The target was a phage tail assembly chaperone from Pseudomonas, possibly just one domain of it.

Target sequence: MAKFTIAQDPTFTKKVKIPRIGRDPVEVGFTFKYRTQSEVADLISKWGKRRQEVAEKVGEPELVETVRARLDLEGSELLEIVEAWEFDDELCHASAVALCESVQGLFARISADYFDALKAERLGN

Starting nanobody, numbered sequentially along the chain: QVQLQESGGGLVQAGGSLRLSCTYSGQLLGFLFAGWFRQAPGKERETVATIVLLIGDTQYADAVKGRFTISRDNAKDTVYLEMNSLKPEDTAVYYCASLYNPSNPDKAANWGQGTQVTVSS

Co-folded model of the target and the binder:
Amino acid sequence: MAKFTIAQDPTFTKKVKIPRIGRDPVEVGFTFKYRTQSEVADLISKWGKRRQEVAEKVGEPELVETVRARLDLEGSELLEIVEAWEFDDELCHASAVALCESVQGLFARISADYFDALKAERLGN
Amino acid sequence: QVQLQESGGGLVQAGGSLRLSCTYSGQLLGFLFAGWFRQAPGKERETVATIVLLIGDTQYADAVKGRFTISRDNAKDTVYLEMNSLKPEDTAVYYCASLYNPSNPDKAANWGQGTQVTVSS
């Protein structure tokens, strides 16, 4: 008789729709890191604390400096949830930042898709 | 430039209901928490309800539990406060805020301008 385990697989895959200027979006495969509910809560708390620390350091900067700080944060956070992707670019901090910079709001979309997928409430997506 | 805009306040009779809305725009650092706060005349601003935007988890002040509901619509960048069974002591200016930590509202990232809620007896 096969044993059943409570532990989930360490990763899962999902297509992410990447918008393109003046062309149809493309769907790109991402391999995401699985997280338990406790690990999700820890991750989100860590992200909140990091944002507060950056805001306190930066103060009242020029607009471009604020945007750069946000993209640097988002690139790091993307690496915390993504293990692999189907872009030709190597997955690293620089390419994660470049992806987030390429489409306004893309990090927010990817992270929302990630956390929604962890709830296992999506069927047939 | 980050902007938070409240709407939906007004005058209602005790026992009545109101729904407040808060729309977020121009957020530069991507905030993960939102909340509703209130300040009655002569009192300190107090937490009413908070929400974790990405996962939907909520917390409420004891005075409003069972009567108020915070919710979000991330597609519209909007957070709501549904207020039922209103009492005169709920009279206050209600503010929405983006937060780094819902347990420490004094370090909120941004505040709205506020919307007046008046509950008549």

All structures and effects here came from computation, and none were measured at the bench.

Round 1 was L28F+Y100D, computed to bind much more weakly than the starting design, which remained the template (the best design so far). In CDR1, Leu28 had rested against target Leu63 and Thr66, while Tyr100 in CDR3 lay against target Arg51 and Gln52. The variant could not be placed reliably. Extra bulk at 28 or the lost ring at 100 could have been responsible.

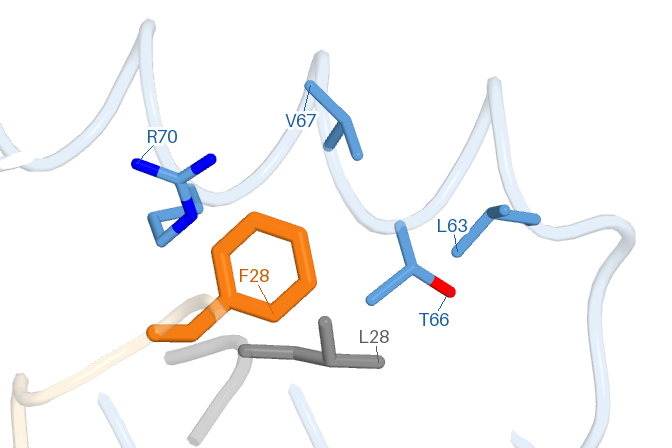
L28F laid onto the earlier pose beside target Leu63, Thr66, Val67 and Arg70, with the old side chain gray, the new one orange and target residues blue. The close-ups each come from a single predicted structure, whose polar contacts are dashed; the description keeps to bonds found in a majority of the models.

In round 2, the binder with I55R+K107R was expected to bind far less avidly than the template, and no dependable pose emerged. Ile55 in CDR2 had covered target Ile44 and Phe115, with a backbone hydrogen bond to target Lys119, whereas Lys107 only grazed the target. A positive charge on a greasy patch beside a lysine seemed the likelier problem.

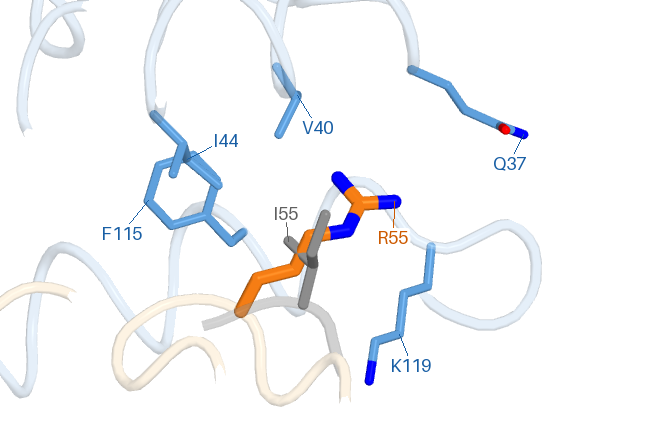
I55R with target Val40, Ile44, Phe115 and Lys119.

Round 3, L28T+F33Y, was predicted to outperform the template and replaced it. Thr28 gave up leucine's packing but kept the backbone hydrogen bond to target Arg70, and Tyr33 touched target Ile44 as phenylalanine had. The binder's Gln27 now leaned on target Leu63 and Val67 and hydrogen-bonded to Arg70, and framework Arg72 no longer sat near the like-charged target Lys119. These indirect changes may have outweighed the lost packing.

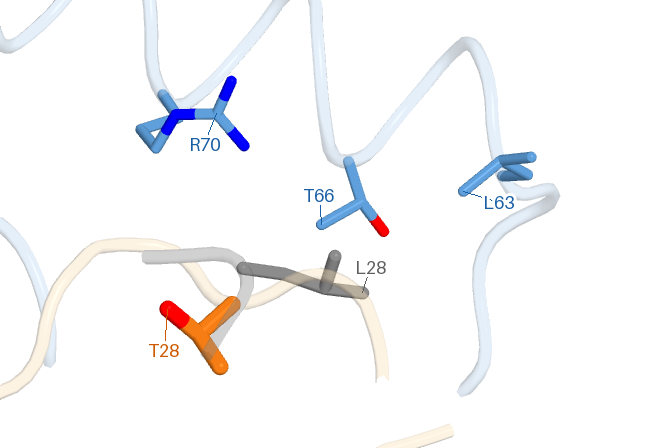
L28T with target Leu63, Thr66 and Arg70.

For round 4, G30S+D57L, the computation gave much weaker binding. Ser30 lacked the backbone hydrogen bond that Gly30 had made to target Arg51, the Gln27 contacts vanished, and binder Arg72 returned near target Lys119. Position 57 made no stable contact as either residue, so any effect there was presumably indirect. Neither substitution was kept.

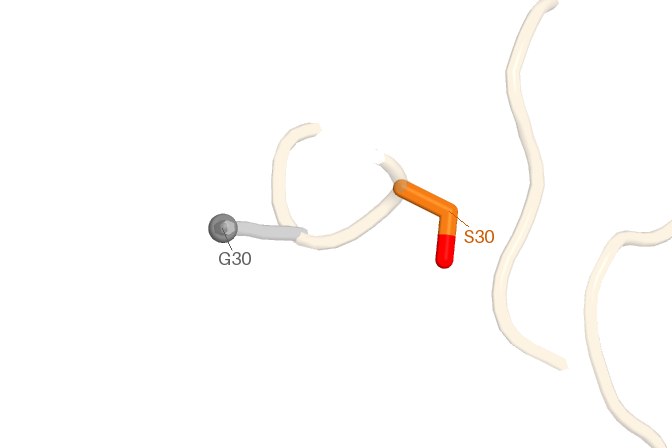
G30S, with the old binder laid onto the new pose and no target residue near enough to draw.

With L29F+G56D+P105I in round 5, the binder was expected to bind more avidly, and all three were carried forward. Phe29 occupied leucine's site among target Arg51, Val54, Ala55, Ala69, Arg70 and Leu73, though without the backbone bond to Arg51. Its larger ring plausibly filled more of this hollow of aliphatic side chains and arginine stems. Asp56 formed a salt bridge with target Lys119 where glycine had offered nothing, and position 105 stayed off the interface. Binder Leu32 and Leu54 picked up target Ile44, while the Gln27 contacts were lost. The credit could not be divided.

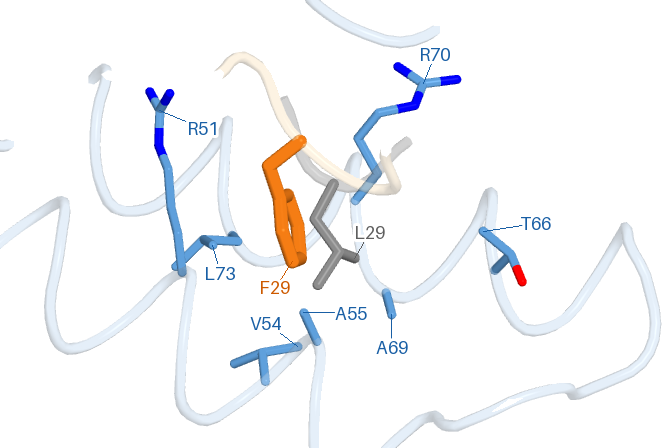
L29F among target Arg51, Val54, Ala55, Ala69, Arg70 and Leu73.

Round 6, T28M+G30S, was predicted to beat the template and took its place. Thr28 had by now only brushed target Thr66 and Arg70, but the longer, flexible Met28 reached Ala55, Val58 and Thr66, a plausible source of the gain. Ser30 retained the backbone bond to target Arg51 this time, so serine itself was compatible with the site, and round 4 may have reflected D57L or the different template.

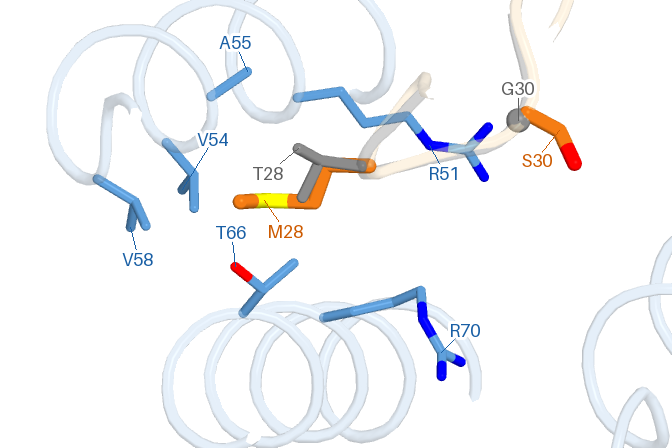
T28M and G30S with target Arg51, Ala55, Val58 and Thr66.

Computed for round 7, S30N+L54D+N104F: far weaker binding, with no trustworthy pose. Binder Leu54 had sat against target Ile44, Trp47 and Phe115, where burying an aspartate would probably be costly. Ser30 had bonded through its backbone and Asn104 had hardly reached target Gln52, making them less obvious suspects.

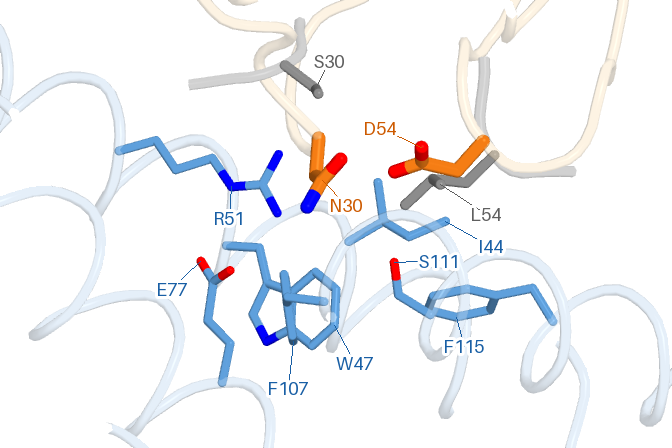
L54D and S30N laid onto the earlier pose near target Ile44, Trp47, Arg51 and Phe115.

In round 8, the binder with S30F+N101S+N104S was expected to bind much less avidly. Phe30 traded the backbone bond for packing on target Arg51, Val54, Ala55 and Leu73, largely the site used by binder Phe29. The pose shifted, and Met28 lost its hold on target Ala55, Val58 and Thr66. The two CDR3 serines shed only marginal contacts, so competition between neighboring rings seemed the better explanation.

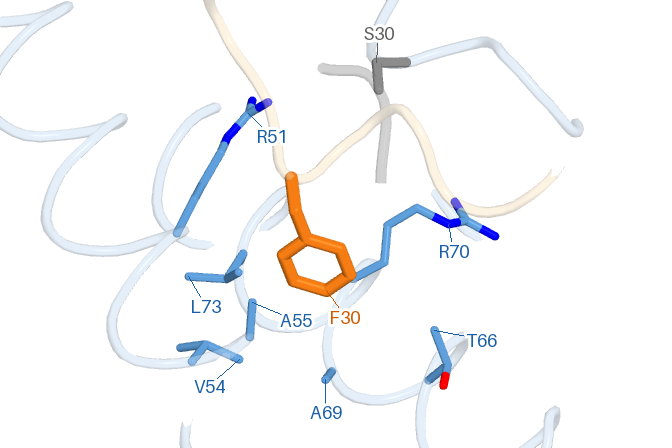
S30F, with the old binder laid onto the new pose, near target Arg51, Val54, Ala55 and Leu73.

Round 9, F29L+L32R, was predicted to fall far short of the template and gave no reliable pose. Leucine at 29 had supported a pose in earlier designs, which pointed toward Arg32. Leu32 had nestled against target Ile44, Trp47 and Arg51, so arginine would bring charge to a hydrophobic surface, next to another positive group.

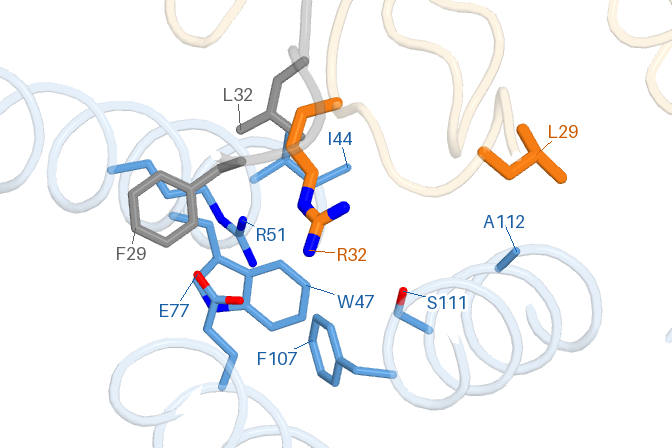
L32R and F29L with target Ile44, Trp47 and Arg51.

For round 10, L54P+I55F+D56H, computed binding was much weaker. In the binder's CDR2, Pro54 lost target Trp47, Phe55 lost target Ile44 while gaining contacts with Lys119, and His56 gave up the salt bridge to that lysine. Binder Val52 also came off Ile44. Thinner hydrophobic coverage and the missing charge pair probably both mattered.

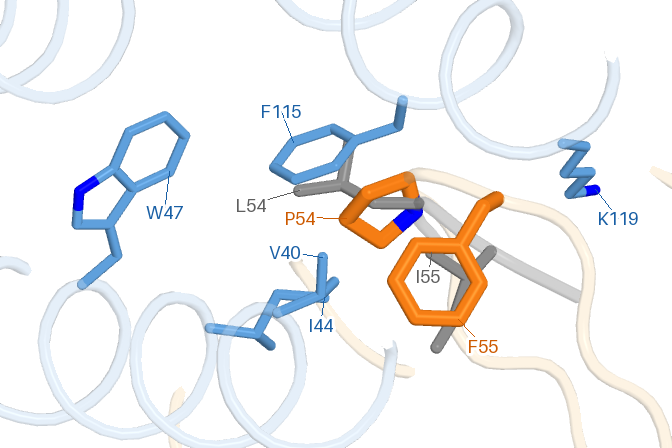
I55F and L54P with target Val40, Ile44, Trp47, Phe115 and Lys119.

The round 11 binder, with M28L+S30N, was expected to bind about as avidly as the template, which was retained. Leu28 still touched target Ala55 and Thr66, exchanging Val58 for Val54, and Asn30 kept the backbone bond to target Arg51. Both positions apparently tolerated similar side chains, which strengthened the case against L54D in round 7.

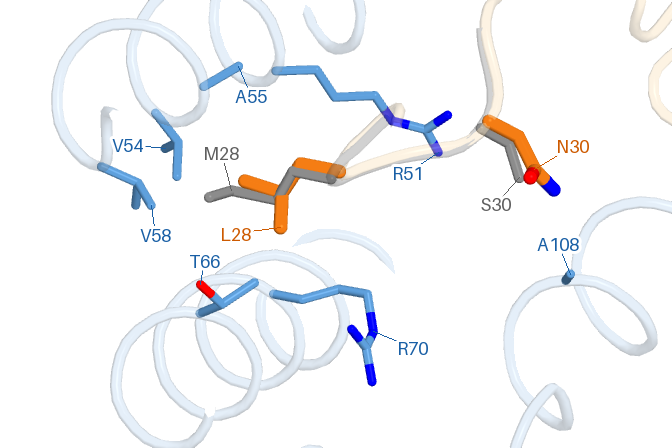
M28L and S30N with target Arg51, Val54, Ala55, Val58 and Thr66.

Round 12, F29Y+Y100R, was predicted to underperform the template by a wide margin, and its pose was uncertain. Tyr29 added a hydroxyl to a ring that had packed against target Val54 and Leu73. Arg100 replaced a ring lying along target Gly48, Arg51 and Gln52 with a charge that Arg51 might repel. Either could have done the damage.

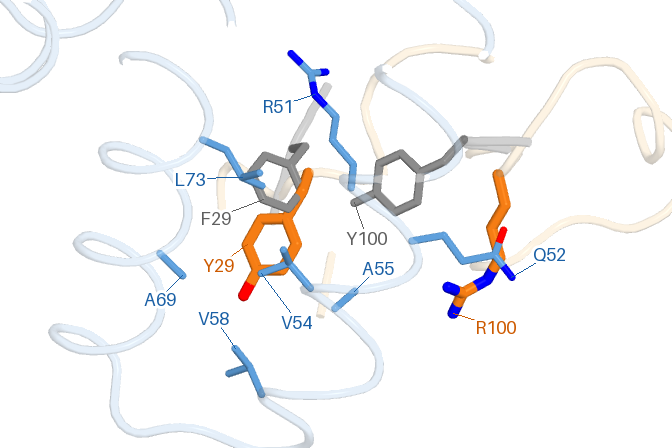
F29Y and Y100R with target Arg51, Gln52, Val54 and Leu73.

The computation for round 13, F29Y+S30Y+Y33E, gave far weaker binding. In a shifted pose, Tyr30 took over target Val54 and shared Arg51 and Leu73 with Tyr29, which now hydrogen-bonded to target Arg51 and Glu77. Met28 lost its packing, echoing round 8, and Glu33 no longer reached target Ile44. The new polar bonds apparently did not compensate.

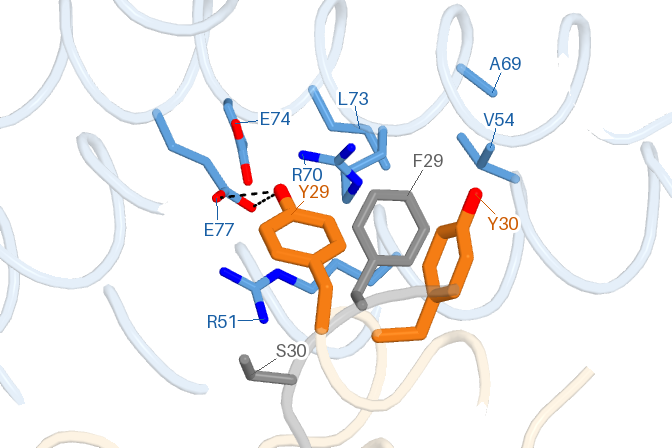
F29Y and S30Y with target Arg51, Val54, Leu73, Glu74 and Glu77.

With F29L+L32P+L54A in round 14, the binder was expected to bind much less avidly. Leu29 missed target Arg51 and Leu73, Pro32 traded target Ile44, Trp47 and Arg51 for Gly48 alone, and binder Ala54 kept only target Phe115. Met28 also slipped off target Ala55 and Val58. Shrinking three side chains together presumably left the surface underpacked.

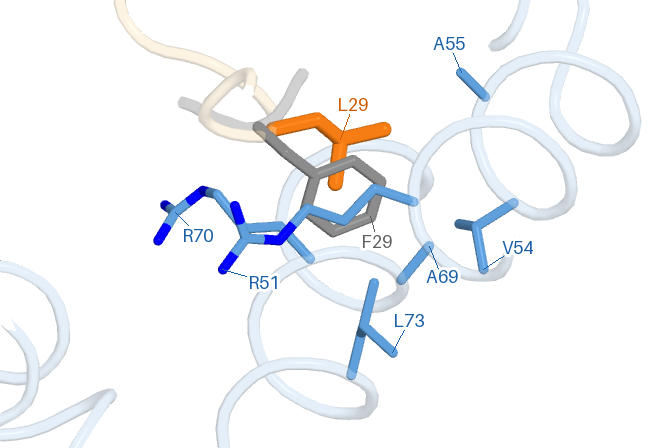
F29L with target Arg51, Val54, Ala55, Arg70 and Leu73.

Round 15, F29L+D56F, was predicted to trail the template by far. The pose moved, leaving Leu29 outside its hollow and only skimming target Ala108 and Ala112. Phe56 could not form the salt bridge with target Lys119, and Met28 lost its packing. This suggested that Phe29 and Asp56 helped hold the orientation, although their roles were not separated.

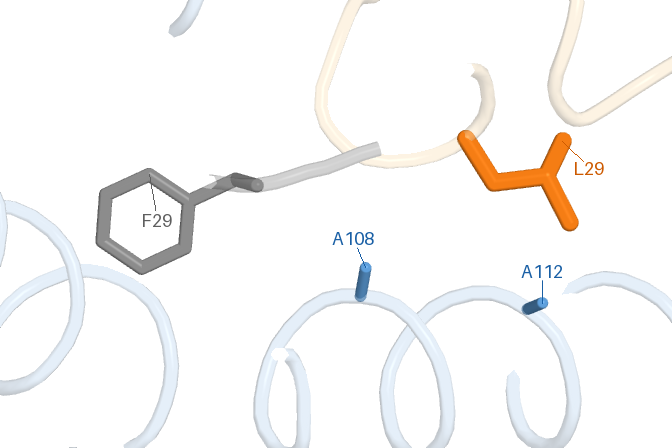
F29L, with the old binder laid onto the new pose, near target Ala108 and Ala112.

The best design overall came from round 6 and differed from the start by L28M+L29F+G30S+F33Y+G56D+P105I. It had a confidently modelled interface and was predicted to bind far better than the starting nanobody.

Final sequence: QVQLQESGGGLVQAGGSLRLSCTYSGQMFSFLYAGWFRQAPGKERETVATIVLLIDDTQYADAVKGRFTISRDNAKDTVYLEMNSLKPEDTAVYYCASLYNPSNIDKAANWGQGTQVTVSS

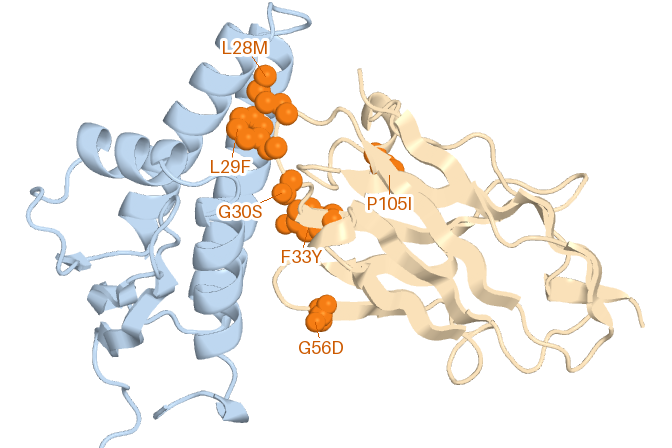
The whole final complex, with the target pale blue, the binder pale orange and the side chains that differ from the start as orange spheres.

The predictions favored a binder that covered two hydrophobic areas on the target's helices. At one, CDR1 did best with methionine or leucine at 28 against target Ala55 and Thr66, phenylalanine at 29 among target Arg51, Val54, Arg70 and Leu73, and a small residue such as serine or asparagine at 30, bonding to Arg51 through its backbone. At the other, binder Leu32, Tyr33, Val52, Leu54 and Ile55 together covered target Val40, Ile44, Trp47 and Phe115. Around the edges, the favored choices were aspartate at 56 facing target Lys119 and tyrosine at 100 along target Arg51 and Gln52.

The predictions argued against charges at binder positions 32, 33, 54, 55 and 100, aromatic rings at 30, proline or smaller side chains at 32 and 54, and replacing Phe29 or Asp56. Since every round combined substitutions, these preferences remained inferences about the individual positions.